A helical surface that mixes oily and polar side chains sets a binder two tasks at once: it must cover the aromatic and aliphatic groups closely, and it must offer hydrogen bonds to any polar groups it buries along the way. The site here was such a surface, on the cell division protein ZapA from Chitinophagaceae, and the binder was a nanobody. Nothing was tested at the bench, so all structures and all changes in binding are a model's predictions.

The target sequence was: MNEELIPLNLVVGDRSYRVRIQPKDEEVVRKTAKTINDKIVEFKTMFAGKDMQDYIAMVLVWFATEQNAAITNVMNMDNVSSRLQTLENLIDTALERSGS

The starting nanobody was: QVQLVESGGGLVQVGGSLRLSCVVSGSPISPFSMGWYRQAPGKRREMVADITSLGITNYAGSVKGRFTISRDNAKKTSYLQMNNVKPEDTGVYYCRLAFMEEYWGQGTQVTVSS

Backbone model:
């Protein structure tokens, strides 16, 4: 059903945004907004005297830094695992010496 | 005024161990990434290890398995545990603290002798 989107009022910082999302995504979107807002409060406590635009920018930089580090870490692990599996398959093939 | 002070450098024999510390004053550190960089004479400064605010670590290939970075936000301190050191590890080690801005320490000398 291409019309199963629901409306959601999403509060981020001091503004509300009206979005339409699939019902299956509602919980994740609400939790994400809560995480963002909790981080904004944390930064307001740590770094007084800024405006909301500054705090939102701080949260963006924080998320981007964490995401890039996590992606780099996972890619390094996946690359090693993939290469080991390829080697194992080559060894197995050579040992069978199949003529078909 | 944010200041980073490295300590723990010095002379160490090949195969030995050293632990570097970087103490931060003048700022909370919890949202910051922290890192250790090094520079040998005639070479460019290179990343050794970094650790994000959530504890995700990355290492230069030349030190992976030998060095461990950690942080203690309560003490505003980053640590670099250097094990099984090699002559190539000789250089000035700099602490880096990075979020919206980056800050550097003055460095601590590590000299690996045979």
């Amino acid at each position: 059903m291409n019309e199963e989107l629901i409306p959601l009022n999403l509060v981020v910082g001091d503004r509300s945004y009206r979005v339409r999302i699939q019902p299956k995504d509602e919980e994740v979107v609400r939790k994400t907004a809560k995480t963002i807002n909790d981080k904004i409060v944390e930064f307001k406590t740590m770094f007084a005297g800024k405006d909301m635009q500054d705090y939102i920018a701080m949260v963006l930089v924080w998320f981007a830094t964490e995401q890039n580090a996590a992606i780099t870490n996972v890619m390094n692990m996946d690359n090693v695992s993939s290469r080991l599996q390829t080697l194992e398959n080559l060894i197995d093939t050579a040992l069978e010496r199949s003529g078909s | 005024q944010v200041q980073l002070v490295e300590s723990g450098g010095g002379l160490v024999q090949v195969g030995g161990s050293l632990r570097l510390s970087c103490v931060v004053s003048g700022s909370p550190i919890s949202p910051f990434s922290m890192g250790w960089y090094r520079q040998a004479p005639g070479k460019r400064r290179e990343m050794v290890a970094d650790i994000t605010s959530l504890g995700i670590t990355n290492y230069a290939g030349s030190v992976k398995g030998r060095f461990t970075i950690s942080r203690d936000n309560a003490k505003k301190t980053s640590y670099l545990q250097m094990n099984n050191v090699k002559p190539e590890d000789t250089g000035v080690y700099y602490c880096r603290l990075a979020f919206m801005e980056e800050y550097w320490g003055q460095g601590t000398q590590v000299t690996v002798s045979s």

Residues are numbered sequentially along each chain, without an antibody numbering scheme. At the outset, the nanobody's CDR1 loop lay against the target's F43, M46 and F47, CDR2 ran along a helix from W62 to N73, and CDR3 met F43, M58, V61 and W62. Each candidate was made by mutating the incumbent, the best design so far, and was compared with it.

The first candidate carried S53→V in CDR2. The serine had hydrogen-bonded to the target's W62 and E66, and its backbone also bonded to E66. The candidate scored far below the incumbent, and the model could not place it reliably on the target. Valine has no hydroxyl and adds a branched methyl, so it probably both removed polar bonds and crowded a tight spot.

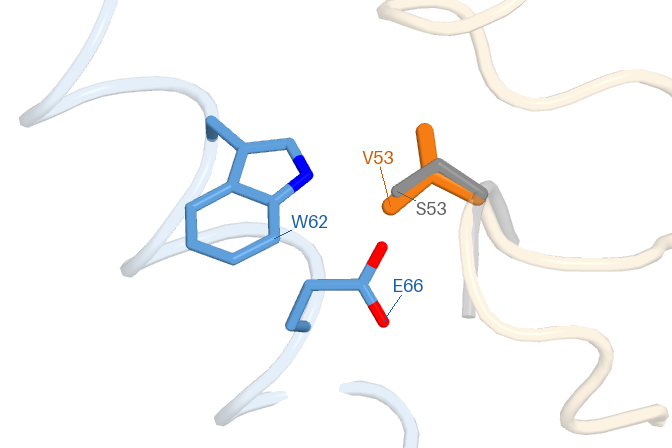
S53→V beside the target's W62 and E66, with the old side chain in gray, the new one in orange and target residues in blue. Only one of the repeated predictions is pictured each time, with dashes for its possible hydrogen bonds; the text counts only contacts that most of the models share.

N58→E altered a CDR2 asparagine that only grazed the target's A69, T72 and N73. Predicted affinity fell sharply, and no dependable binding mode emerged. Such light contacts hardly explain the loss, though a charge may be costly here, and glutamate cannot donate a hydrogen bond as asparagine can.

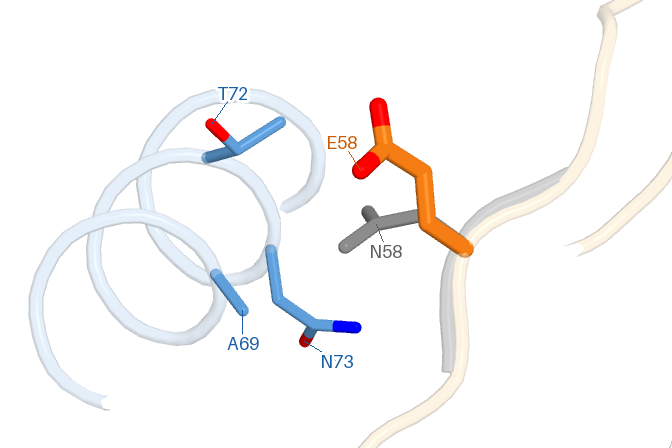
N58→E near the target's A69, T72 and N73.

One candidate combined P28→V and S30→Y in CDR1, T57→Y in CDR2 and M100→I in CDR3. P28 had rested on the target's M46, S30 had brushed E42 and M46, the backbone of T57 had bonded to N73, and M100 had lain against M58 and V61. It ranked far worse and had no trustworthy pose. With all three loops changed, no single mutation could be blamed.

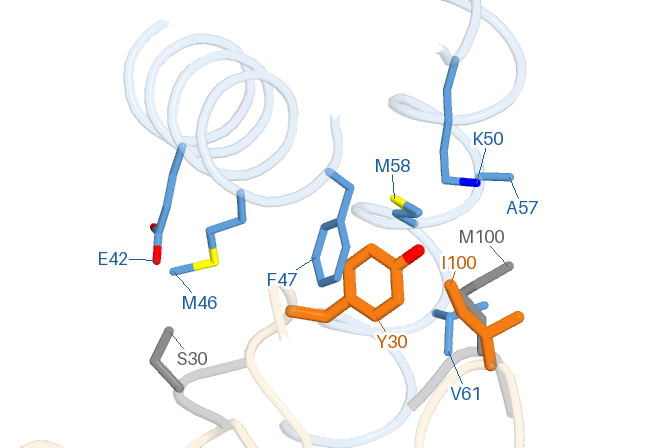
M100→I and S30→Y, with target residues including E42, M46, M58 and V61.

L54→V shortened a CDR2 leucine that leaned on the target's W62 and E66. Predicted affinity was much lower, and the model settled on no convincing complex. Both side chains are hydrophobic, so shape was the likely issue: valine reaches less far and branches right beside the backbone.

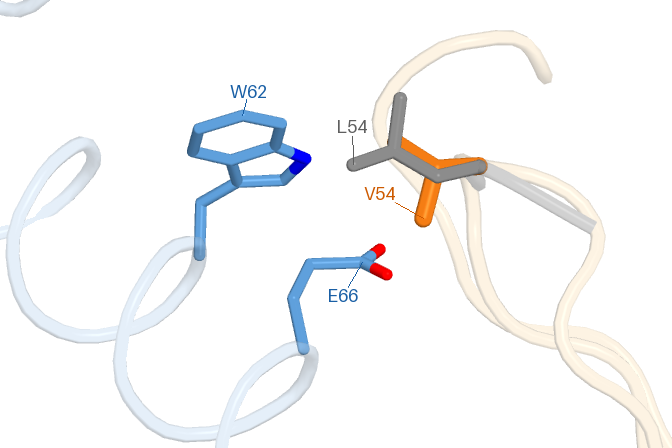
L54→V next to the target's W62 and E66.

P28→A, P31→E, L54→A and I56→Y were made together. The binder's P28 had contacted the target's M46, P31 had sat against F43, M46 and F47, L54 had covered W62 and E66, and I56 had lain over A69 and A70. This candidate scored far below the incumbent, with its placement left uncertain. Putting a charge on an oily patch and trimming the leucine were both plausible causes, but their effects could not be separated.

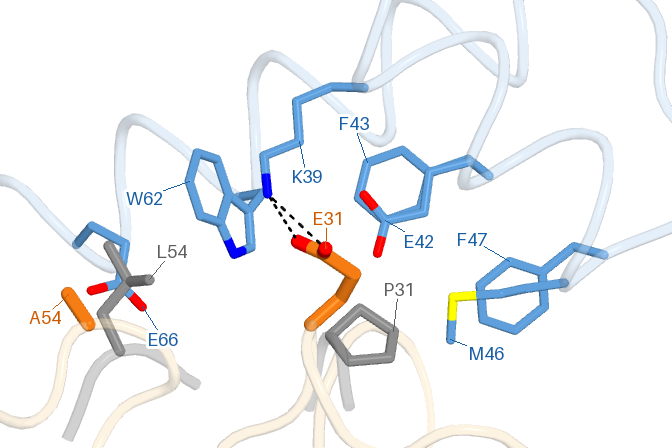
P31→E and L54→A, with target residues including F43, M46, F47, W62 and E66.

P31→F exchanged the proline against the target's F43, M46 and F47 for an aromatic ring. Predicted affinity was essentially unchanged, and the incumbent stayed. The phenylalanine touched the same residues, while the binder's N58 gained packing on the target's N73 and its M100 lost packing on M58. The patch apparently accepted a larger nonpolar group without rewarding it.

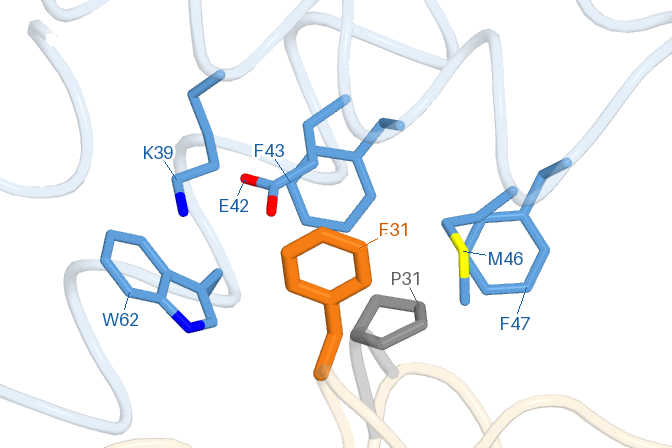
P31→F among target residues including F43, M46 and F47.

Another candidate joined P31→L to three CDR3 mutations, A98→G, M100→L and E101→L. P31 had met the target's F43, M46 and F47, and M100 its M58 and V61, whereas A98 and E101 had made no lasting contact. It ranked far worse, and no reliable complex was predicted. The CDR3 changes may have disturbed that loop's shape, although none of the four mutations was tested alone.

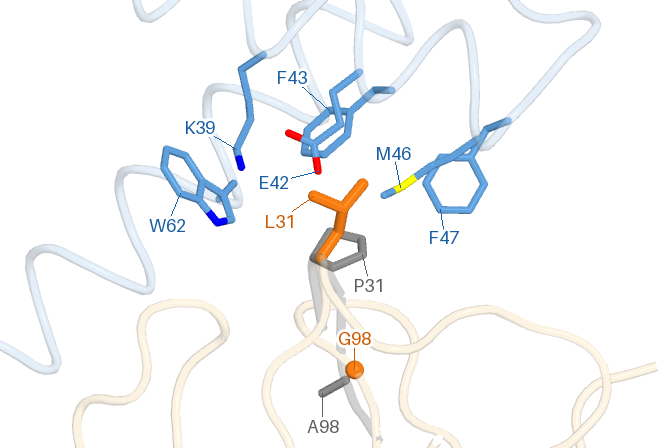
P31→L and A98→G, with target residues including F43, M46, F47 and W62.

T57→I replaced a CDR2 threonine that had bonded to the target's N73 through its backbone. Predicted affinity rose, and this candidate became the incumbent. Isoleucine kept the backbone bond and added no contact of its own, so its contacts did not explain the gain. Like threonine, it is beta-branched and suits an extended backbone, and it may have helped hold this stretch in position.

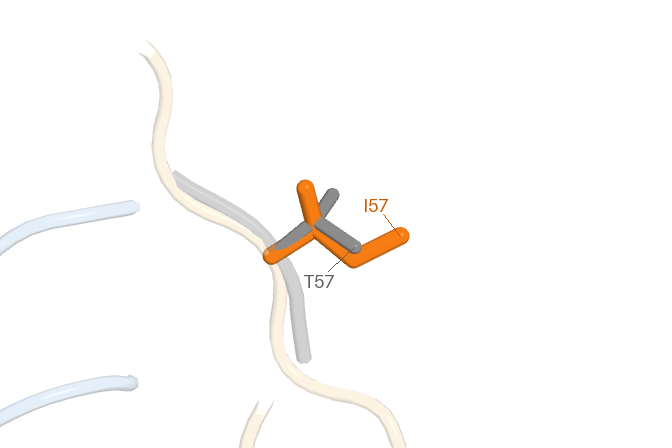
T57→I, with no target residue close enough to be drawn.

On that background, I56→F changed the neighboring residue, which lay over the target's A69 and A70. The candidate scored above the incumbent and took its place. The ring covered the same alanines, and the binder's P28 and S53 gained packing on the target's F47 and W62, respectively. Hydrogen bonds were lost from S53 to E66, from the I57 backbone to N73, and from N58 to the A69 backbone. Alanines leave a shallow surface on a helix, and broader cover there may have outweighed those losses.

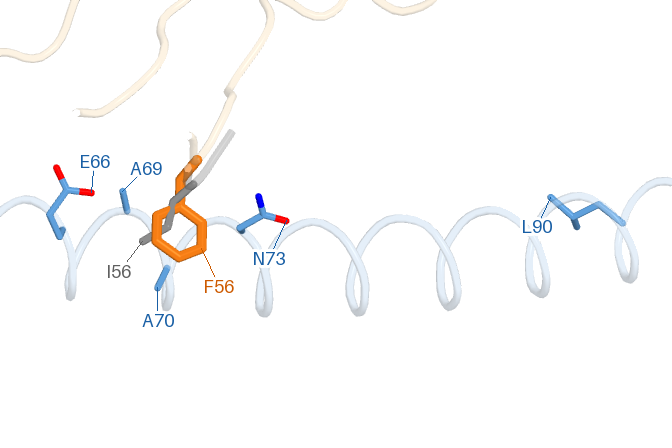
I56→F with target residues including E66, A69, A70 and N73.

F56→A then cut the ring over the target's A69 and A70 back to a methyl group. Predicted affinity fell steeply, and the model found no secure pose. Since both isoleucine and phenylalanine had supported a complex, the position probably needed enough nonpolar bulk to reach the helix.

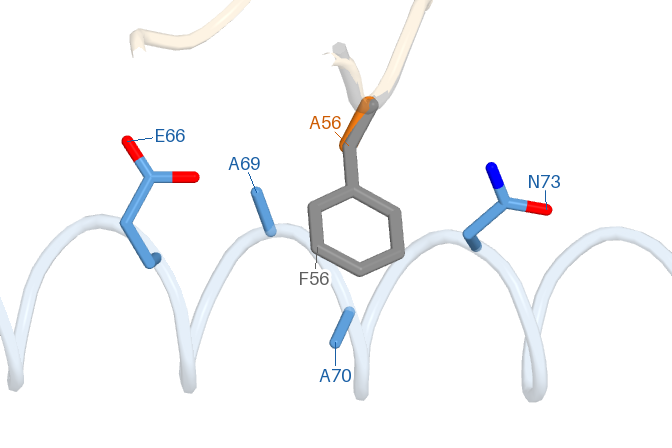
F56→A facing the target's E66, A69, A70 and N73.

F32→Y, S33→L, F56→I and F99→W arrived in one candidate. In CDR1, F32 had only skimmed the target's F47, and S33 its T65. F56 had covered A69 and A70, while F99 in CDR3 had nestled among F43, F47, M58, V61 and W62. The candidate ranked better, and all four mutations were carried forward.

The binder's W99 kept the phenylalanine's partners and added a hydrogen bond to the backbone of the target's M58, as an indole NH can. L33 packed against T65, the restored I56 reached N73 as well as the alanines, and Y32 made no stable contact. T52 gained packing on E66, and the bonds from I57 to N73 and from N58 to A69 returned. Fuller packing with better polar pairing was a likely explanation, but the gain belonged to the set as a whole.

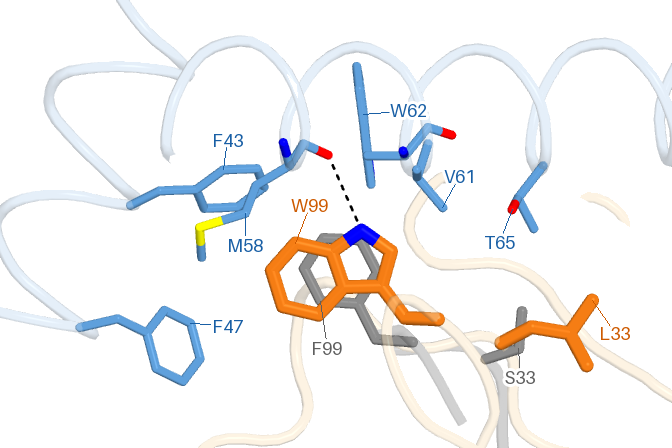
F99→W and S33→L with the target's F43, F47, M58, V61, W62 and T65.

S30→K lengthened a CDR1 residue that had made only glancing contact with the target's E42 and M46. It scored level with the incumbent and was not kept. The lysine formed a salt bridge with E42 and packed on M46. An exposed ion pair competes with water and restrains a flexible side chain, which may be why it brought no net benefit.

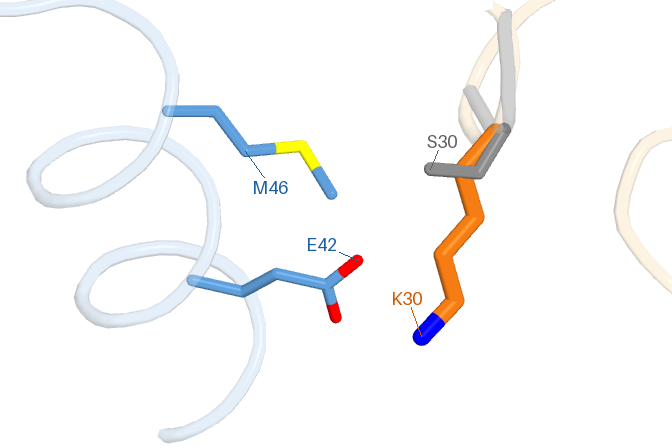
S30→K beside the target's E42 and M46.

P31→G removed the ring that sat against the target's F43, M46 and F47. Predicted affinity was lower. Glycine merely brushed F43 and W62, and the binder's S53 and I56 lost packing on W62 and N73, respectively. New contacts from S30 to E42 and M46, and from M100 to A57, did not compensate. Because phenylalanine had been tolerated here, lost nonpolar cover seemed a likelier cause than the absence of proline itself.

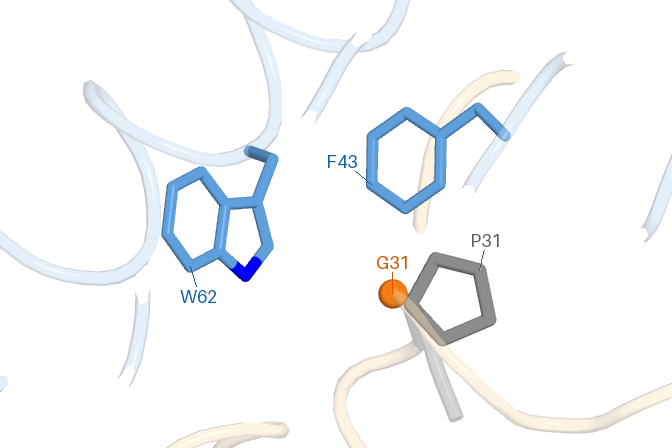
P31→G near the target's F43 and W62.

W99→Y replaced the tryptophan that lay among the target's F43, F47, M58, V61 and W62 and bonded to the M58 backbone. This candidate ranked worse. Tyrosine preserved that bond and most of the packing but lost F47, and the binder's L33 no longer packed on T65. The hydrogen bond alone was evidently insufficient, and the broader indole probably filled the space better.

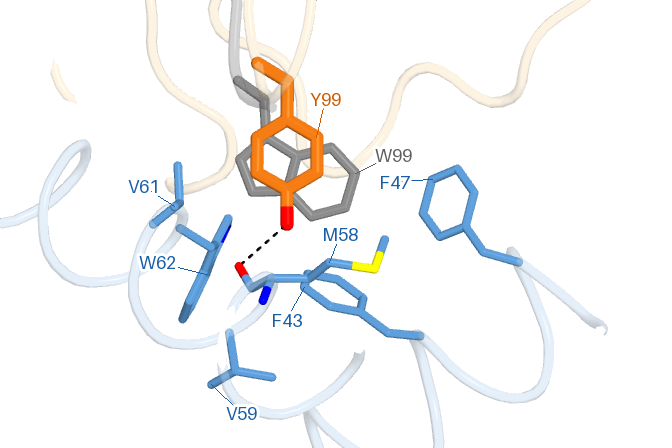
W99→Y among target residues including F43, F47, M58, V61 and W62.

S27→D put an acid in CDR1, where the serine had scarcely touched the target's F47. The candidate scored far below the incumbent. The pose shifted, the aspartate made no persistent contact, and the binder's S53 lost its packing on the target's W62. The old contact was too light to account for this, though the charge may have been unwelcome near the oily patch or may have reshaped the loop.

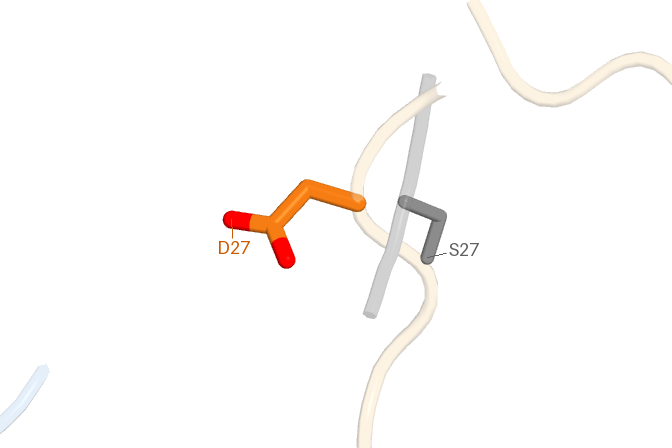
S27→D, with no target residue near enough to be drawn.

N58→K changed an asparagine that by now hydrogen-bonded to the backbone of the target's A69 and to N73, and packed against T72 and N73. Predicted affinity dropped a long way, and no credible pose remained. With glutamate also disfavored earlier, the position appeared to prefer a compact, neutral amide to a longer side chain of either charge.

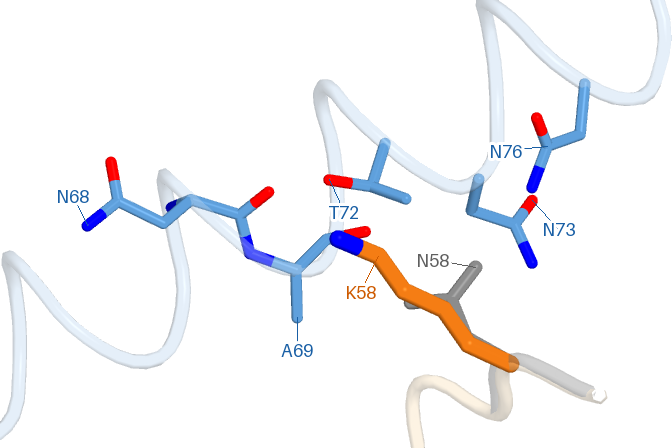
N58→K with target residues including A69, T72 and N73.

S53→K replaced the serine that bonded to and packed on the target's W62, with its backbone bonded to E66. The candidate ranked far worse and could not be docked with confidence. Although lysine could in principle pair with E66, this result and the earlier valine both suggested a space suited to a small hydroxyl side chain.

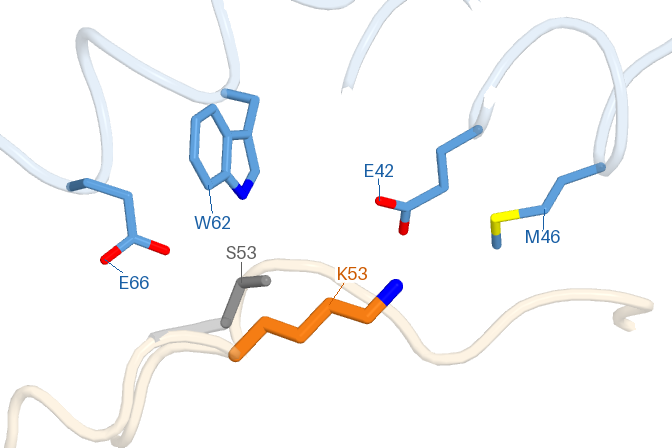
S53→K with the target's E42, M46, W62 and E66.

The best design overall differed from the start by F32→Y, S33→L, T57→I and F99→W, with position 56 back at isoleucine. Its predicted affinity was far higher than that of the start, and confidence in its modelled interface was moderate.

Its sequence was: QVQLVESGGGLVQVGGSLRLSCVVSGSPISPYLMGWYRQAPGKRREMVADITSLGIINYAGSVKGRFTISRDNAKKTSYLQMNNVKPEDTGVYYCRLAWMEEYWGQGTQVTVSS

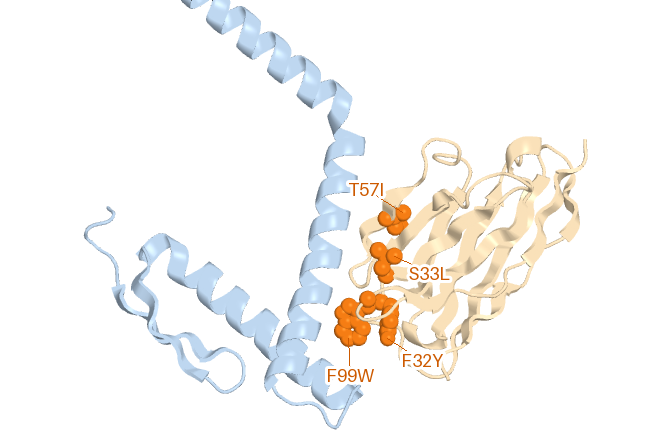
The final complex, with the target in pale blue, the binder in pale orange and the side chains that differ from the start as orange spheres.

For this target, the predictions favor broad nonpolar cover next to small, well-placed polar groups. The target's F43, F47, M58, V61 and W62 call for a large aromatic at binder position 99, where tryptophan outranked tyrosine, with M100 alongside. The patch around the target's M46 is served by P28 and by proline or phenylalanine at 31. L33 covers the target's T65, though its contribution was never isolated.

Along CDR2, the predictions favor serine at 53 and leucine at 54 against the target's W62 and E66, with T52 bonding to E66. Further along, they favor isoleucine or phenylalanine at 56 over the target's alanines, isoleucine at 57, and asparagine at 58 beside the target's N73. They argue against shrinking 31, 54 or 56, enlarging 53, and placing an acid at 27 or either charge at 58, and they offer no reward for a salt bridge from position 30.